# Side-chain swaps in a nanobody against ribonuclease P protein component 2

The target is archaeal ribonuclease P protein component 2: MKPMLPTLKEKKRYIVFEIISDEKISSILAKKTISDDCLKFLGELGVSRSGLMIISDQFKDNIGIVKANNKYVDEVKTALSLIKKIDNKKVIVNTIGVSGTLKKAKIKFIEKMEAK

The starting nanobody, numbered sequentially along its chain, is: QVQLVESGGGSVQAGGSLRLSCAASGKIFGFSAVGWFRQAPGKEREGVAALRTLGGTTYYADSVKGRFTVSLDNAKNTVYLQMNSLKPEDTALYYCAARRGYTPNLLSVEAYNYWGQGTQVTVSA

All structures and binding effects described here are computed predictions, not measurements.

## Round 1: Leu54Val/Gly55Ser

If you try Leu54Val/Gly55Ser in the binder, what would you expect for binding? A predicted decline.

In CDR2, Leu54 rests against the target's Ile20, Lys90, Val91 and Ile92, and the shorter valine no longer reaches Val91. Ser55 hydrogen-bonds to target Asp22, as the glycine backbone did, and binder Tyr102 gains contact with that aspartate. Poorer coverage of a largely hydrophobic patch may be the cost, though either swap could be responsible. The starting sequence remains the working design.

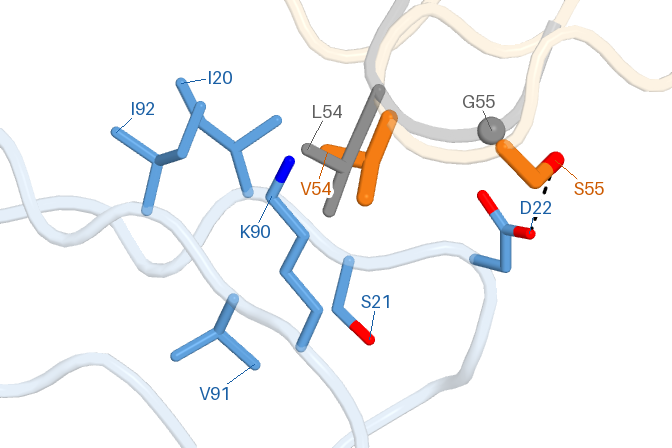
Leu54Val/Gly55Ser is shown near target Ile20, Asp22, Val91 and Ile92, with old side chains in gray, new ones in orange and target residues in blue. Only one of the repeated predictions is pictured each time, with dashes for its possible hydrogen bonds; the description keeps to bonds found in a majority of the models.

## Round 2: Asn113Gln

Does Asn113Gln at least match the working design? Yes, and it is predicted to surpass it.

The binder's Asn113, in CDR3, lies against the target's Met113 and hydrogen-bonds to its backbone. Glutamine does the same, so the contacts leave the gain unexplained, although its extra methylene may let the amide settle more comfortably. Gln113 joins the working design.

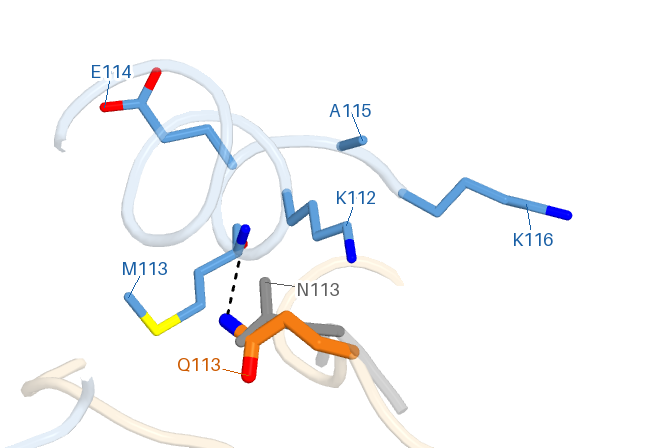
Asn113Gln is shown beside target Lys112, Met113 and Glu114.

## Round 3: Phe29Leu

Does Phe29Leu improve on the working design? No, predicted binding is about level.

Phe29 in CDR1 only grazes target Ile20 and Asn94, as does leucine, which suggests that the ring adds little. Elsewhere, binder Arg100 loses its salt bridge to target Glu18 with no evident net cost. The swap is not kept.

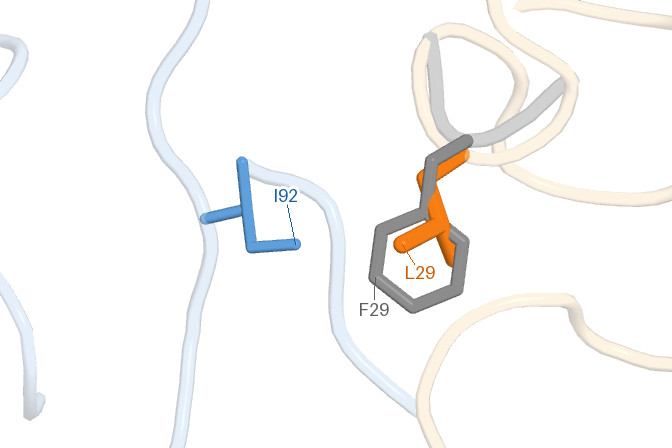
Phe29Leu is shown with target Ile92.

## Round 4: Leu54Phe/Gly101Thr

Suppose you swap in Leu54Phe/Gly101Thr: is that an upgrade? No, it is a large predicted downgrade.

The variant has no reliable placement on the target, so its contacts are unknown. Phenylalanine may crowd the patch around target Ile20 and Ile92 that leucine covers. Threonine adds a branched side chain in CDR3, where the Gly101 backbone hydrogen-bonds to target Glu18. Either could be the trouble, and both are dropped.

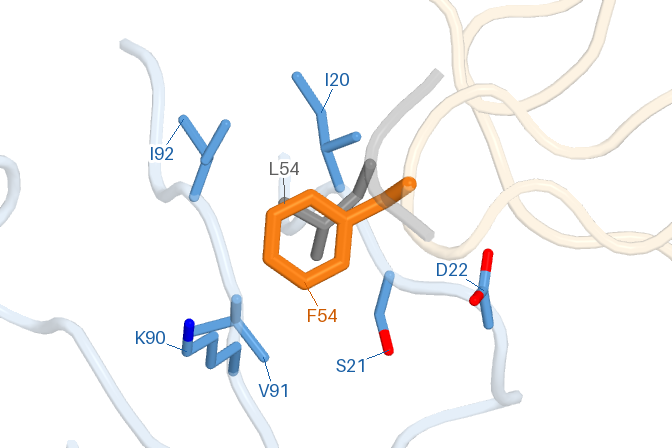
Leu54Phe is shown near target Ile20, Lys90, Val91 and Ile92.

## Round 5: Gly56Leu/Tyr102Pro

What would you anticipate from Gly56Leu/Tyr102Pro? A steep drop in predicted binding.

Gly56 in CDR2 has no lasting contact with the target. Tyr102 in CDR3, however, lies against target Glu23, Lys24, Asp61 and Asn62, with a backbone-to-backbone hydrogen bond to Asp61. Proline removes both the aromatic ring and the backbone NH, which could explain why no dependable complex emerges, though Leu56 might also distort its own loop. Neither is kept.

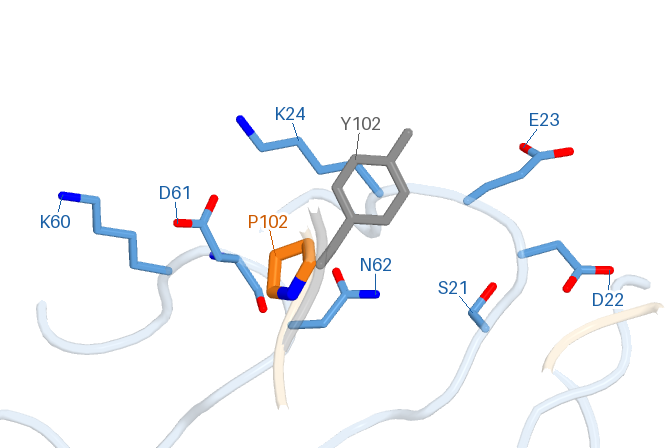
Tyr102Pro, laid onto the earlier design's pose, is shown near target Glu23, Lys24, Asp61 and Asn62.

## Round 6: Tyr102His

You need a binder at least as good as the working design, so does Tyr102His clear that bar? No, it is predicted to fall far short.

Histidine keeps tyrosine's contacts with target Glu23, Lys24, Asp61 and Asn62, including the backbone bond. In CDR2, the hydrogen bond to target Asp22 passes from Gly55 to Thr57. These shifts hardly account for so large a loss; perhaps the smaller, more polar ring covers the same surface less well. Tyr102 stays.

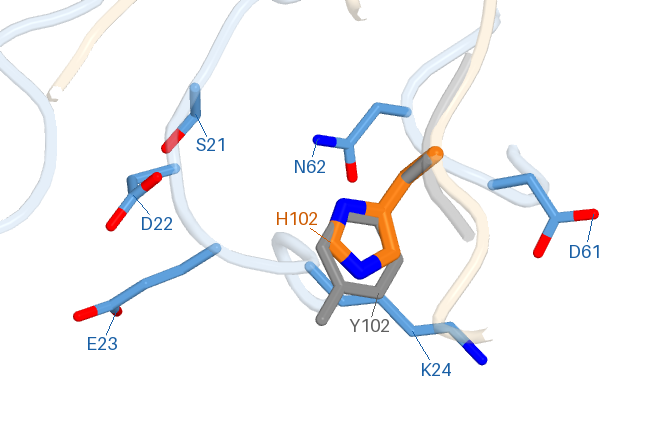
Tyr102His is shown beside target Glu23, Lys24, Asp61 and Asn62.

## Round 7: Gly101Leu

Compared with the working design, does Gly101Leu bind better? No, predicted binding declines sharply.

This single swap is enough to leave the binder without a credible pose. Glycine probably lets CDR3 approach closely, or bend as needed, for its backbone to bond with target Glu18, and a leucine side chain would hinder either. The same reasoning could apply to the threonine in round 4. Gly101 is retained.

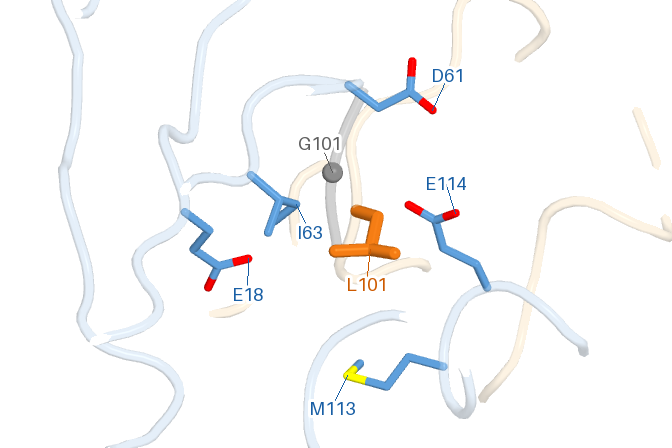
Gly101Leu is shown near target Glu18, Asp61 and Ile63.

## Round 8: Tyr102Ala

Would Tyr102Ala be an upgrade? No, it is a major downgrade in the prediction.

Alanine could in principle keep the backbone bond to target Asp61, yet no trustworthy complex forms. Its methyl group cannot span the surface from target Glu23 to Asn62. Together with the histidine result, this suggests that the large tyrosine side chain itself matters. The working design is unchanged.

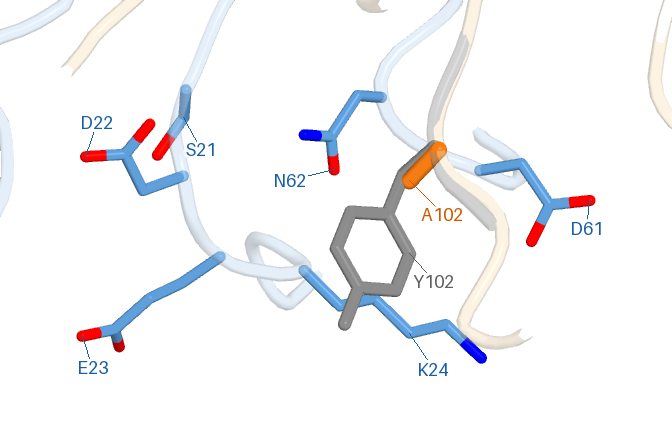
Tyr102Ala, placed on the earlier design's pose, is shown with target Glu23, Lys24, Asp61 and Asn62.

## Round 9: Glu110Ala

If you try Glu110Ala, what happens to binding? Essentially nothing, by prediction.

Glu110 in CDR3 only brushes target Lys116, and alanine brushes Ala115 instead. Opposite charges can attract, but this pairing at the target's chain end is probably too loose to contribute much. The swap is not carried forward.

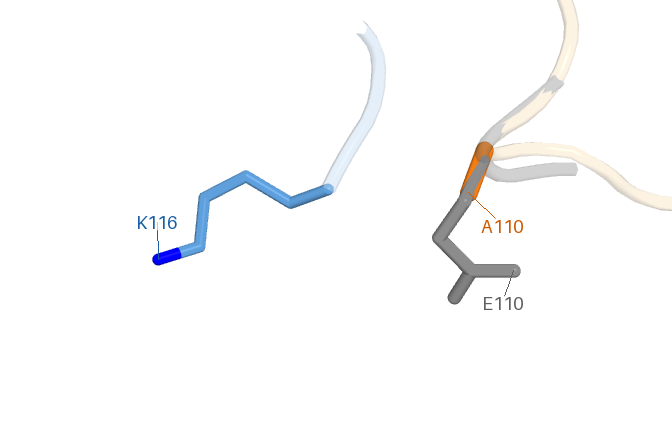
Glu110Ala is shown with target Lys116.

## Round 10: Phe29Ser/Arg100Tyr

Does Phe29Ser/Arg100Tyr hold its own against the working design? Yes, and its predicted binding is better.

Arg100 in CDR3 lies against target Glu18, Ile96 and Met113, with a salt bridge to Glu18. Tyrosine gives up the bridge and, in this model, the Met113 contact, but covers Glu18 and Ile96 with a ring suited to partly hydrophobic surface.

Ser29 only skims target Ile20, yet its CDR1 neighbours engage: the Gly30 backbone hydrogen-bonds to target Asn94, and Ser32 meets Ile20. Binder Gly55 loses its bond to target Asp22. Removing the bulky Phe29 may let CDR1 settle closer, but the credit cannot be divided between the swaps. Both enter the working design.

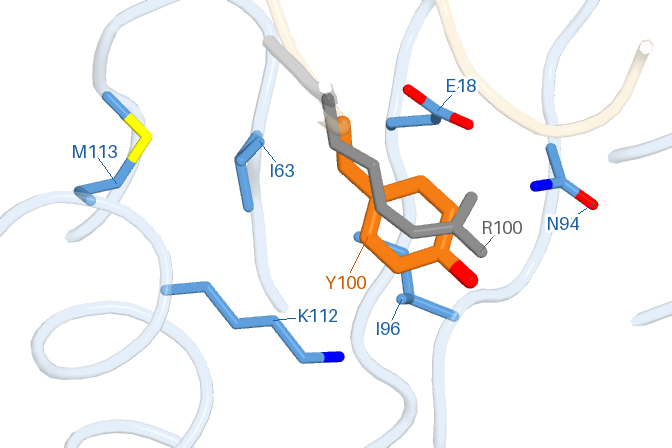
Arg100Tyr is shown near target Glu18, Ile96 and Met113.

## Round 11: Tyr100Lys/Tyr102Ser

Does Tyr100Lys/Tyr102Ser improve binding over the working design? No, the predicted decline is severe.

CDR3 loses the ring on target Glu18 and Ile96 along with the ring beside Lys24 and Asp61, and the binder's placement becomes uncertain. Since shrinking Tyr102 alone is already very costly, serine could account for this, leaving the effect of Lys100 unknown. Both tyrosines stay.

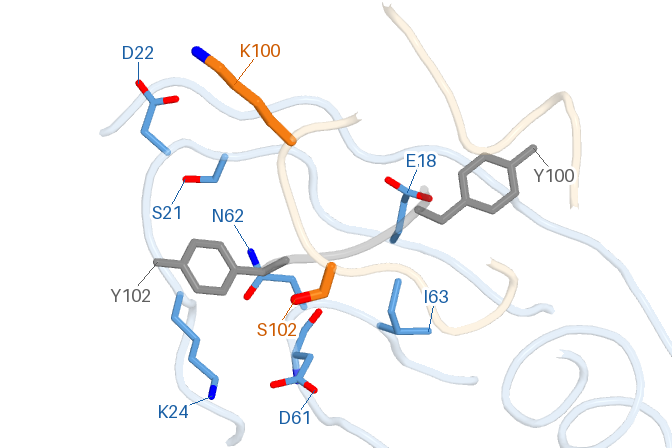
Tyr100Lys/Tyr102Ser is shown near target Glu18, Lys24, Asp61 and Asn62.

## Round 12: Tyr100Arg/Gly101Lys

Suppose Tyr100Arg/Gly101Lys goes in: does that help? No, it is predicted to hurt badly.

Positive charges might seem a good match for target Glu18, but no convincing pose results. Arginine is accommodated at position 100 in earlier designs, so the likelier cause is Lys101, which puts a long side chain where the glycine backbone meets Glu18. Neither swap is adopted.

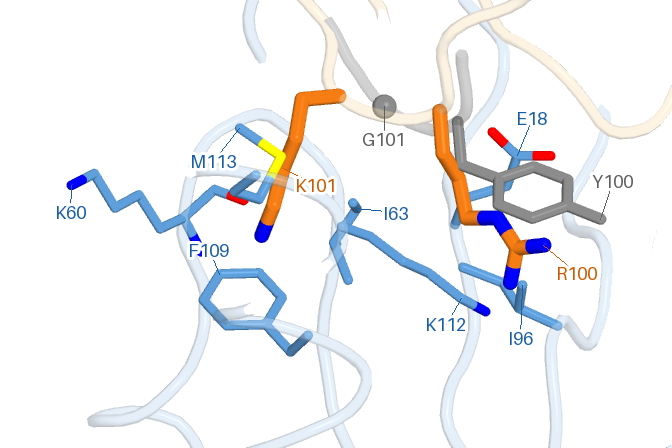
Tyr100Arg/Gly101Lys, overlaid on the earlier design's pose, is shown with target Glu18, Ile63, Ile96 and Met113.

## Round 13: Arg52Trp/Gln113Pro

What outcome would you expect from Arg52Trp/Gln113Pro? A predicted improvement.

In CDR2, Arg52 leans on target Asp22 without a salt bridge, and tryptophan keeps that contact with a broad, flat ring. Binder Gln113 by now touches both Lys112 and Met113 of the target and hydrogen-bonds to their backbones. Proline forfeits those bonds but stays against both residues.

A snugger fit or a stiffer CDR3 may outweigh the lost bonds, though neither swap is tested alone. Both are carried forward.

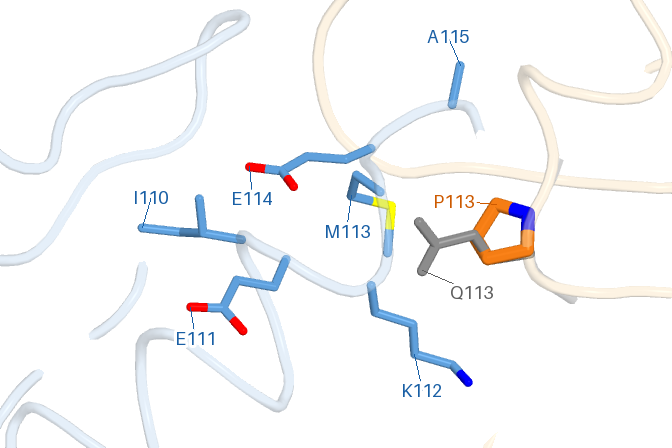
Gln113Pro is shown beside target Lys112 and Met113.

## Round 14: Arg99Leu

Is Arg99Leu at least as good as the working design? No, it falls well short in the prediction.

Arg99 in CDR3 rests against target Met113. Leucine looks like a natural partner for methionine, yet the variant has no reliable binding position. The lost contact alone says little about why; arginine's reach or charge may also support the loop's shape. Arg99 remains.

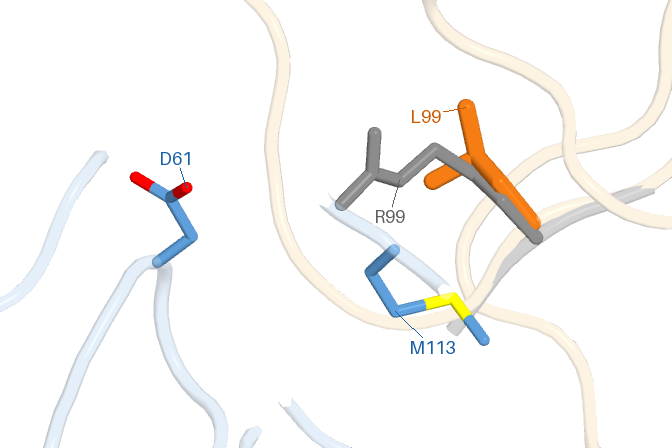
Arg99Leu, laid onto the earlier design's pose, is shown with target Asp61 and Met113.

## Round 15: Trp52Leu/Gly101Pro

Does the Trp52Leu/Gly101Pro version bind any better? No, it is predicted to bind far worse.

Leucine offers target Asp22 less surface than tryptophan does. Proline restricts the backbone and lacks the NH with which Gly101 can bond to target Glu18. The complex cannot be modelled with confidence, as with the other replacements of Gly101, so little can be concluded about Leu52. Both are discarded.

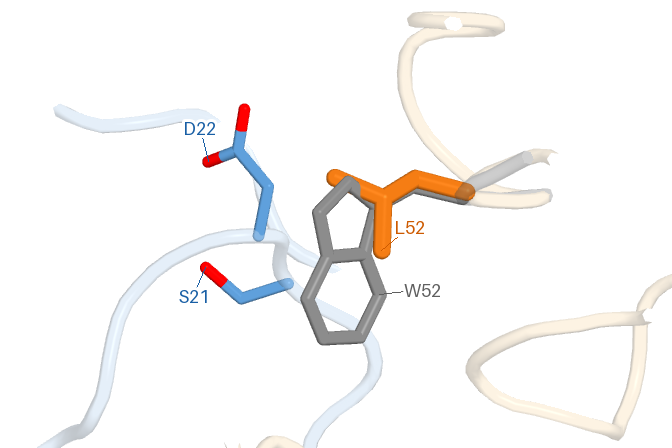
Trp52Leu, placed on the earlier design's pose, is shown near target Ser21 and Asp22.

## Round 16: Ser32Pro/Tyr100Glu

Would swapping in Ser32Pro/Tyr100Glu be an upgrade? No, a large downgrade is predicted.

Ser32 sits against target Ile20, and proline could bend CDR1 away. Tyr100 now covers target Glu18, Ile96 and Met113, where glutamate would put like charges together and bring charge onto hydrophobic surface. No dependable pose is found, and either swap could be the cause. Neither is kept.

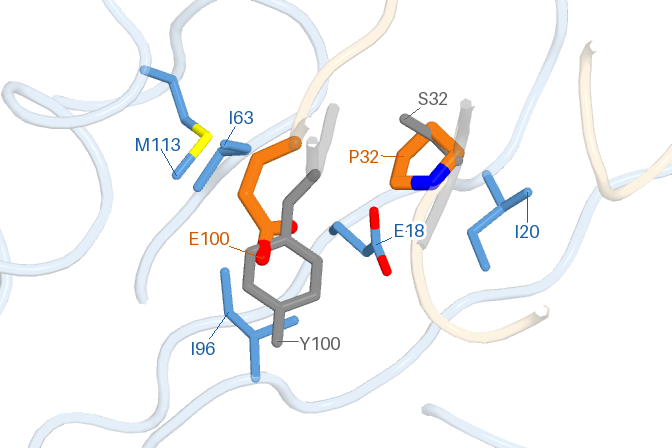
Ser32Pro/Tyr100Glu, overlaid on the earlier design's pose, is shown near target Glu18, Ile20, Ile96 and Met113.

## The final design: Phe29Ser/Arg52Trp/Arg100Tyr/Asn113Pro

The best design overall comes from round 13. It has a confidently modelled interface and is predicted to bind far better than the starting nanobody.

Its sequence is: QVQLVESGGGSVQAGGSLRLSCAASGKISGFSAVGWFRQAPGKEREGVAALWTLGGTTYYADSVKGRFTVSLDNAKNTVYLQMNSLKPEDTALYYCAARYGYTPNLLSVEAYPYWGQGTQVTVSA

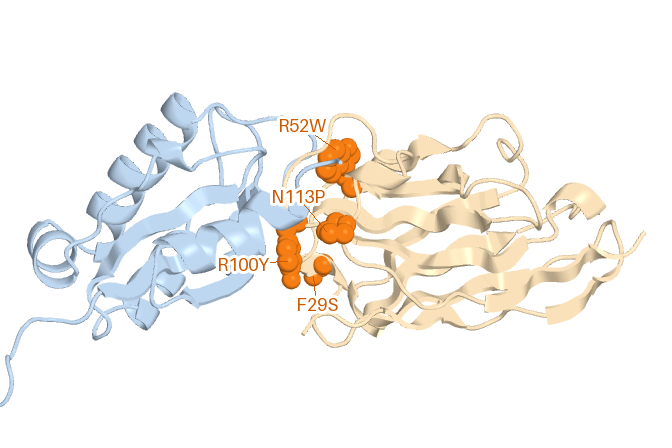
The whole final complex is shown with the target in pale blue, the binder in pale orange and the side chains that differ from the start as orange spheres.

## What this target wants from a binder

The predictions favor a CDR3 built on Arg99, Tyr100, Gly101 and Tyr102. Single swaps give the firmest evidence: they favor arginine over leucine at 99, against target Met113; glycine at 101, with its backbone bonded to target Glu18; and tyrosine at 102, spanning target Asp22 to Lys24 as well as Asp61 and Asn62. At 100, tyrosine over target Glu18, Ile96 and Met113 is favored in combination with a small Ser29, with binder Gly30 and Ser32 meeting target Asn94 and Ile20.

Around this core, the predictions favor Leu54 on the target's Ile20, Val91 and Ile92 patch, and Trp52 against target Asp22 together with Pro113, which joins binder Tyr114 against target Lys112 and Met113. These preferences rest on paired swaps. Binder position 110 appears to matter little.

The clearest things to avoid are a side chain at 101, a smaller residue at 102 and leucine at 99. Resizing Leu54, or introducing Pro32 or Glu100, is suspect but never tested alone. Overall, predicted binding seems to depend more on close fit and loop shape than on keeping every salt bridge or hydrogen bond.